# Side-chain changes in a minibinder against FlaF

Target, the flagellar biosynthesis regulator FlaF from Thiobacillus sp.: MSAQNSTGQARHRVHPYEGMISEVAQLDNIAIRLLKVQQQWNDPNRVSQLADVLAASREVWHGIQTALAENALAVPLEVQHNLLILSVYADGKISACEAEPSTEGVGSLAALTRTLAGSLKEWRVAA

Starting minibinder, 63 residues: MKKNKFVEIIKEILKDDPDIIEELLRRARNSGGKKRDFYIEAAESLSSYGYKDVEKVIKELKK

This is the structural model for those sequences.
């Protein structure tokens, strides 16, 4: 039955570090979307586009926090602590952008997001 | 061990948001069980970056 393959097979192939591949890809996409909002700051749709990408960003970090709390990421404890710290910092930056949107703040969040995604990629390869 | 990019990022975070340790501990106070322990352990890991007040606050939380 092909329905089984679209759901069960994809999740069955996950190994300890492959769980982060999805999160890294989502963070990269979020960074791109943030930069577009920054570049198009005067777009009439800016408010909704920014709200959508900030919500998506928070969902990704919440998923990482949940995976850490459930011990679903088979990474060293030091990495787990660092990811938690990063997630808390990211939450703060997201909230700041929600409270006082600015091109500087959105650009800073995009740079942070890209840096975190890059660090996760590099750690995964080095491990 | 070697190329520890998380250390560099954490140092930059601590410069940008010196209150992050307090936020971690606030989340610990509002959590229970493994979640509380995890926030405390993360805050403890930051003491190696020269945050002496962390140890004092963590002791109060563990009482």
């Amino acid at each position: 039955m092909s329905a089984q393959n679209s759901t069960g097979q994809a999740r069955h192939r996950v190994h300890p570090y492959e769980g982060m591949i999805s999160e890294v890809a989502q963070l990269d996409n979020i960074a791109i979307r943030l930069l577009k909002v920054q570049q198009q700051w005067n777009d009439p749709n800016r408010v909704s586009q920014l709200a959508d990408v900030l919500a998506a960003s928070r969902e990704v970090w919440h998923g990482i926090q949940t995976a850490l709390a459930e011990n679903a990421l088979a990474v060293p404890l030091e990495v787990q602590h660092n990811l938690l710290i990063l997630s808390v910092y990211a939450d703060g930056k997201i909230s700041a952008c929600e409270a006082e949107p600015s091109t500087e703040g959105v650009g800073s969040l995009a740079a942070l997001t890209r840096t975190l995604a890059g660090s996760l990629k590099e750690w995964r390869v080095a491990a | 061990m070697k190329k520890n990019k998380f250390v560099e990022i954490i140092k930059e975070i601590l410069k940008d948001d010196p209150d992050i340790i307090e936020e971690l501990l606030r989340r610990a106070r509002n959590s229970g069980g493994k979640k509380r322990d995890f926030y405390i352990e993360a805050a403890e890991s930051l003491s190696s970056y020269g945050y002496k007040d962390v140890e004092k606050v963590i002791k109060e939380l563990k009482k």

The site centered on the FlaF helix carrying H81, N82, L84, I85, L86, V88 and Y89. The binder's first helix reached from there to target T115, L116 and E122, its second lay against V88 and Y89, and its third covered H81, L84 and I85. All structures and outcomes here were computed from predicted interfaces, and none was measured. Each mutant was made from, and compared with, the best design so far, called the template.

## I to M at position 9, I to A at position 13

Changing I to M at position 9 and I to A at position 13 gave a predicted gain. In helix 1, the flexible M9 kept target T115 and L116 and also reached L86, while A13 gave up L86 but still touched Y89. The pair may have shared this hydrophobic surface more comfortably, and the mutant became the template.

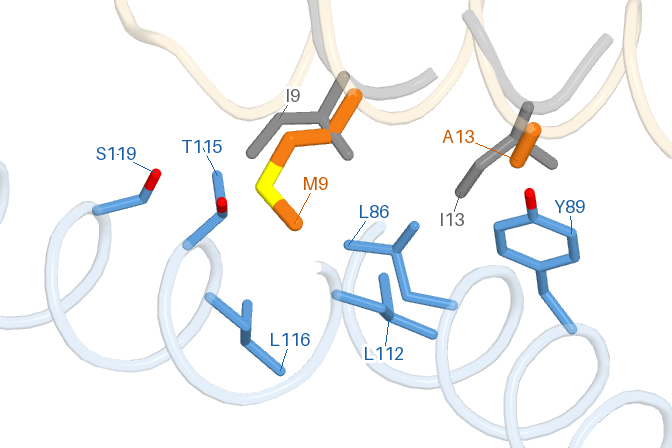
I to M at position 9 and I to A at position 13 (old side chains gray, new orange), near target L86, Y89, T115 and L116 (blue). Throughout, dashed lines are the polar contacts of just the one model drawn; only those that persist from model to model count as bonds in the text.

## K to W at position 35, E to L at position 41

Computed binding went down with K to W at position 35 and E to L at position 41, both in helix 3. W35 met target Q65 and T66, where lysine had no lasting contact, and L41 stayed against H81. Binder F38 and A42 both lost target H81, however, which may have outweighed the added packing.

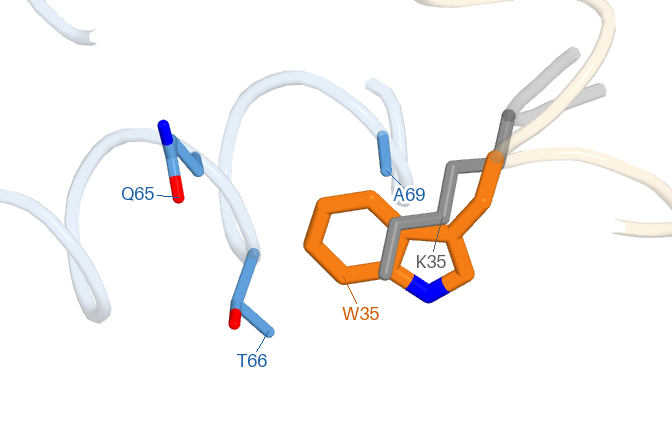
K to W at position 35, with target Q65, T66 and A69.

## I to F at position 10, D to I at position 17

The calculation strongly disfavored I to F at position 10 with D to I at position 17. Binder I10 had nestled among target N82, I85 and L86, and loop residue D17 had touched target Y89. The mutant could not be placed reliably, so crowding by the aromatic ring is only a possible cause.

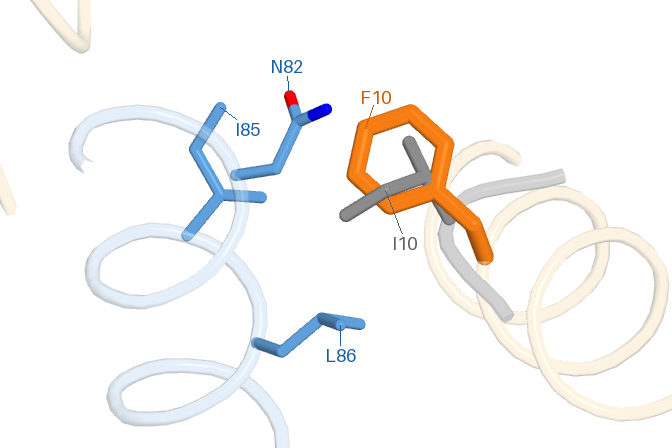
I to F at position 10, with target N82, I85 and L86.

## F to L at position 38, A to E at position 42

F to L at position 38 and A to E at position 42 brought a predicted loss. In helix 3, L38 kept target L68 and L84 and added A69, but lost Q80 and H81. Binder E42 hydrogen-bonded to target H81, yet also lay against L84 and I85, where burying a charge could have been costly.

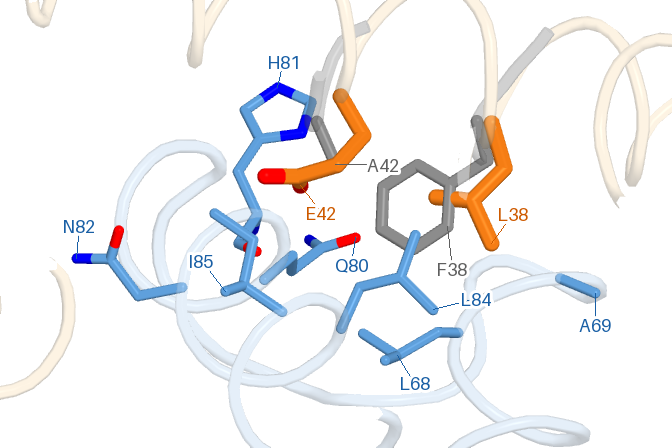
F to L at position 38 and A to E at position 42, with target L68, A69, H81, L84 and I85.

## M to T at position 9, A to W at position 13

With M to T at position 9 and A to W at position 13, computed binding fell. The binder shifted, and neither new residue held a steady contact, giving up their predecessors' packing with target L86, T115, L116 and Y89. Threonine may have been too short, or tryptophan too bulky, for the earlier arrangement.

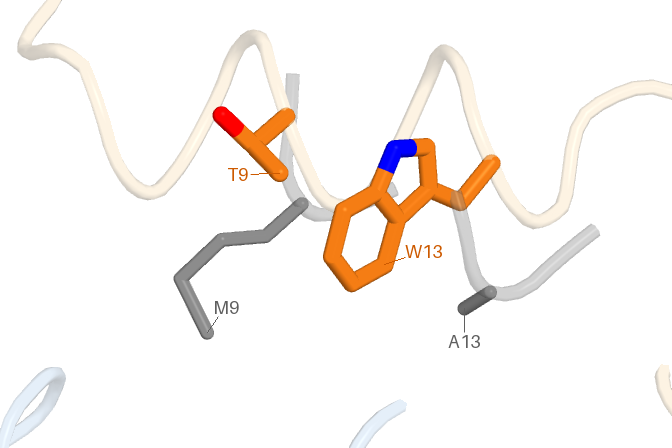
M to T at position 9 and A to W at position 13, with the old binder laid onto the new pose.

## F to L at position 6, S to N at position 45

The calculation favored F to L at position 6 with S to N at position 45. In helix 1, L6 kept only target V79 and S119 from the ring's broader footprint. In helix 3, where serine had grazed the surface, N45 rested on target H81 and hydrogen-bonded to N82. Binder Y49 also gained hydrogen bonds to target E78 and N82. This polar network plausibly outweighed the lost packing, and both changes were carried forward.

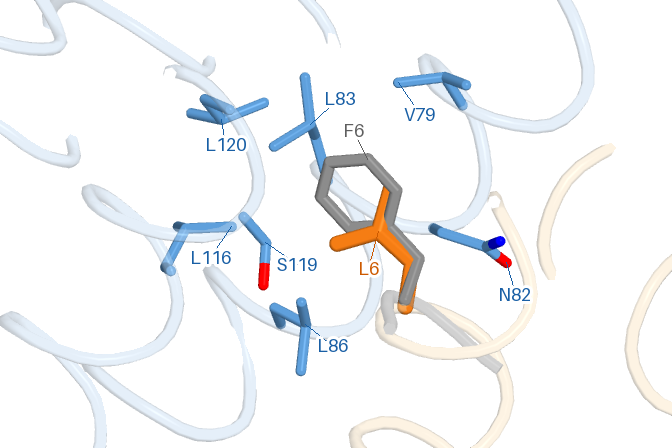
F to L at position 6, with target V79, N82, L116, S119 and L120.

## A to V at position 13, E to L at position 23

A large predicted loss followed A to V at position 13 and E to L at position 23. The two residues kept their target partners, Y89 and V88 respectively. Binder Y49 lost its hydrogen bond to target E78, but binder R27 gained one to Q65, so the contacts did not explain the size of the loss.

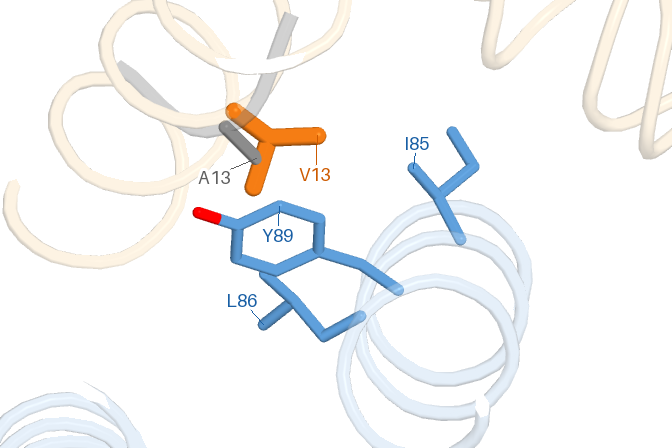
A to V at position 13, with target I85, L86 and Y89.

## A to E at position 13, E to Y at position 41

A to E at position 13 and E to Y at position 41 sent computed binding sharply down. The old residues had touched target Y89 and H81 respectively, and the mutant had no dependable placement. A charge beside the hydrophobic surface at Y89, or a large ring against H81, might have been responsible.

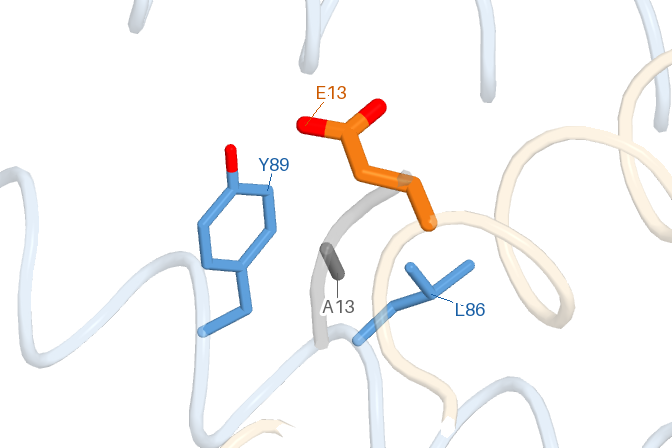
A to E at position 13, laid onto the earlier design's pose, with target L86 and Y89.

## I to L at position 20, E to H at position 41

Computed binding was essentially unchanged by I to L at position 20 and E to H at position 41. In helix 2, L20 kept target Y89 and added V88. Binder H41 touched target H81 as glutamate had, while binder N45 lost that contact. These small differences may have canceled, and the template stayed as it was.

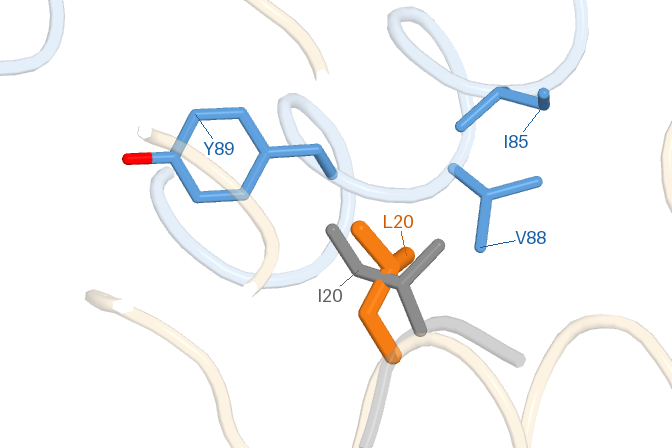
I to L at position 20, with target I85, V88 and Y89.

## I to L at position 20, E to G at position 41

Computed binding went up with I to L at position 20 and E to G at position 41. L20 again bridged target V88 and Y89, G41 hardly reached H81, and binder N45 gained a hydrogen bond to the backbone of target E78. Only position 41 differed from the previous mutant, so glycine was preferred to histidine there, perhaps because it let helix 3 settle more favorably. This mutant became the template.

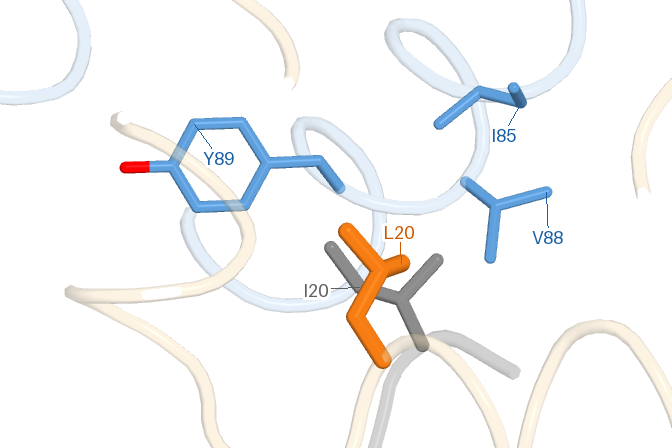
I to L at position 20, beside target I85, V88 and Y89.

## N to A at position 30, E to V at position 44

N to A at position 30 and E to V at position 44 were disfavored by the calculation. Neither position, in helices 2 and 3 respectively, held a steady target contact before or after. The effect was probably indirect: despite new contacts elsewhere, binder L24 lost target I85, and binder N45 lost its bond to the target E78 backbone.

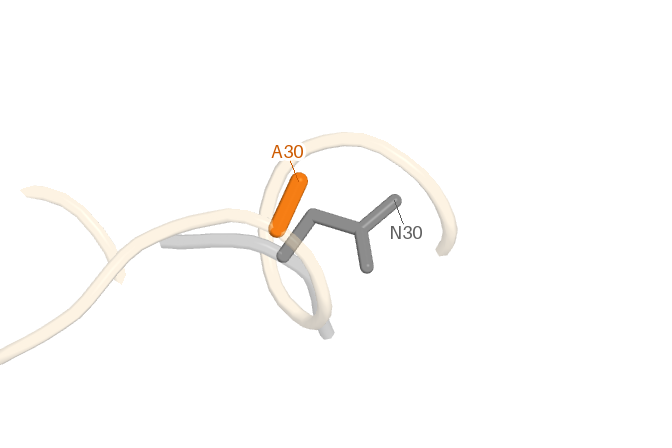
N to A at position 30, with no target residue close enough to draw.

## A to Q at position 42, S to R at position 48

A to Q at position 42 with S to R at position 48 produced a large predicted loss. Alanine had touched only target I85, whereas Q42 spread onto H81 and L84 too. Position 48 stayed out of contact. Binder N45 and Y49 both lost hydrogen bonds to target E78, suggesting that helix 3 sat less well.

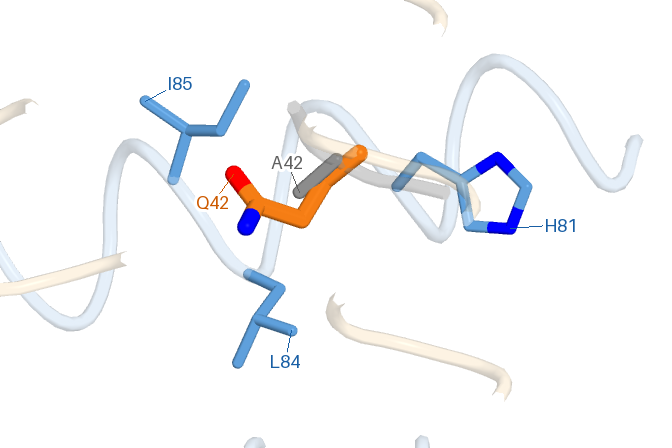
A to Q at position 42, with target H81, L84 and I85.

## F to S at position 38, A to Q at position 42

Computed binding dropped steeply with F to S at position 38 and A to Q at position 42. No trustworthy bound arrangement emerged. Serine probably could not replace the ring's packing against target L68 and A69, and glutamine again brought a polar group to the position facing I85.

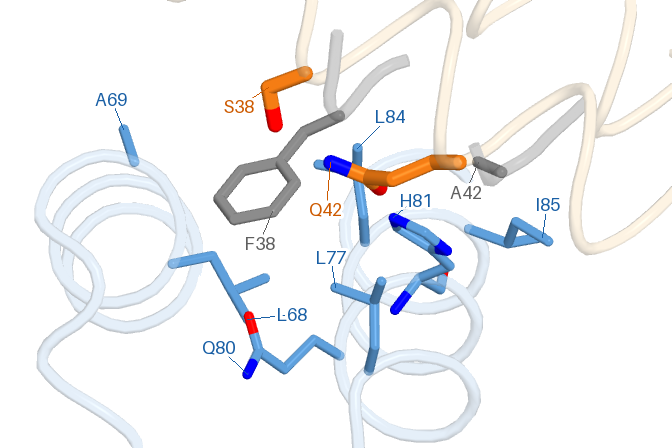
F to S at position 38 and A to Q at position 42, laid onto the earlier design's pose, with target L68, A69, H81, L84 and I85.

## K to N at position 3, A to Q at position 42

K to N at position 3 with A to Q at position 42 was heavily disfavored by the calculation. Loop residue N3 hydrogen-bonded to target E78 and N82, where lysine had no stable contact, and Q42 again met H81, L84 and I85. These added contacts did not explain the loss. Glutamine, shared by three large losses though never tested alone, was the likeliest cause.

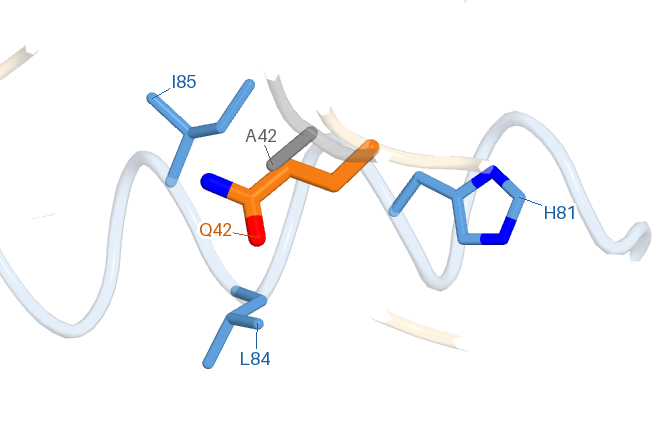
A to Q at position 42, beside target H81, L84 and I85.

## D to K at position 16, Y to Q at position 39

D to K at position 16 and Y to Q at position 39 led to a predicted loss. At the end of helix 1, D16 had made a hydrogen bond to target Y89 and a salt bridge with K93. K16 made neither and only brushed Y89. Binder Q39 retained the contact with target L84, so the charge reversal seemed the more probable cause.

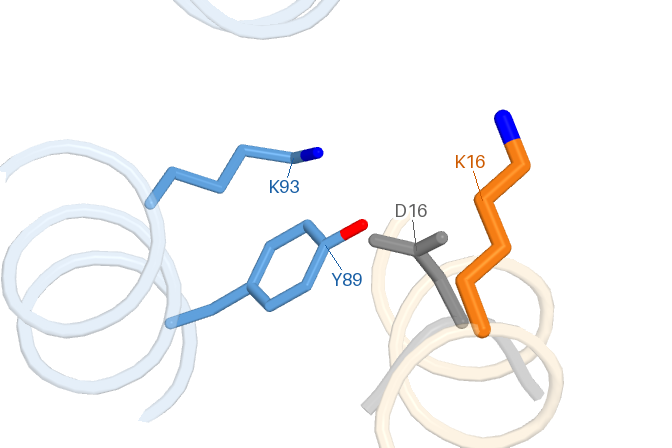
D to K at position 16, with target Y89 and K93.

## L to M at position 20, Y to H at position 49

L to M at position 20 and Y to H at position 49 lowered computed binding greatly. M20 kept target Y89 but traded V88 for I85. The shorter H49 lost tyrosine's hydrogen bonds to target E78 and N82, and binder N45 lost its backbone bond to E78. Damage to this network probably contributed.

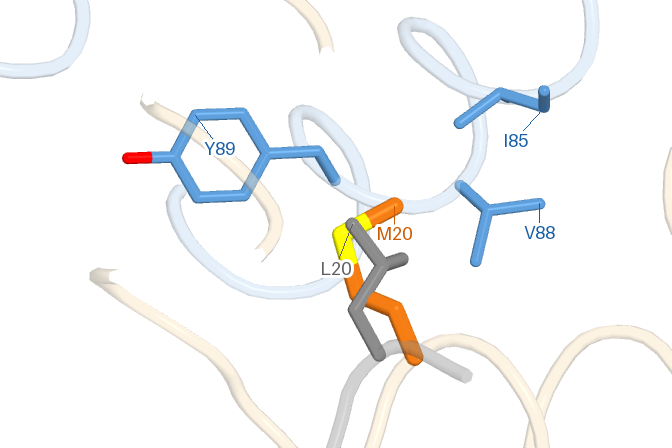
L to M at position 20, with target I85, V88 and Y89.

## The resulting design

Best design overall: MKKNKLVEMIKEALKDDPDLIEELLRRARNSGGKKRDFYIGAAENLSSYGYKDVEKVIKELKK

The calculation favored this design over the start by a wide margin, and its predicted interface was confident. It carried F to L at position 6, I to M at 9, I to A at 13, I to L at 20, E to G at 41 and S to N at 45.

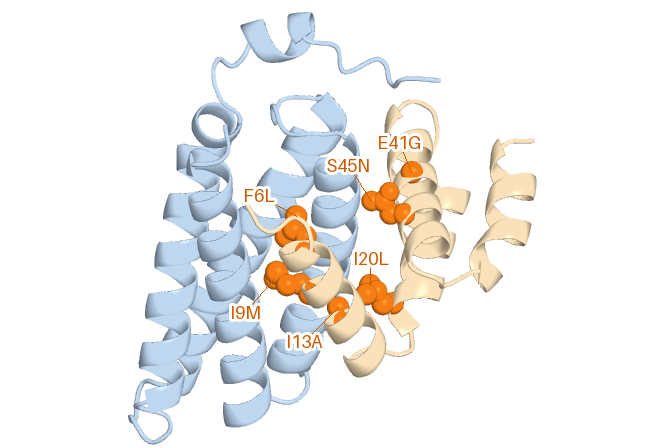
The final complex, with FlaF pale blue, the binder pale orange and side chains that differ from the start as orange spheres.

## What the predictions favor against FlaF

The predictions favored a hydrophobic core of moderate-sized side chains. Binder M9 and I10 covered target L86, binder L20 lay on V88 and Y89, and binder L24, A42 and L46 surrounded I85. To either side, binder L6 met target V79, and binder F38 met L68 and A69.

Polar contacts flanked this core. Binder D16 and R27 paired with the opposite charges of target K93 and D91, while binder N45 and Y49 hydrogen-bonded to target E78 and N82.

Small residues were favored at binder positions 13, 41 and 42. The predictions argued against enlarging A13 or A42, shrinking F38 or Y49, putting a ring at position 10, or making position 16 positive. Because changes came in pairs, most of these single-position preferences remain inferences.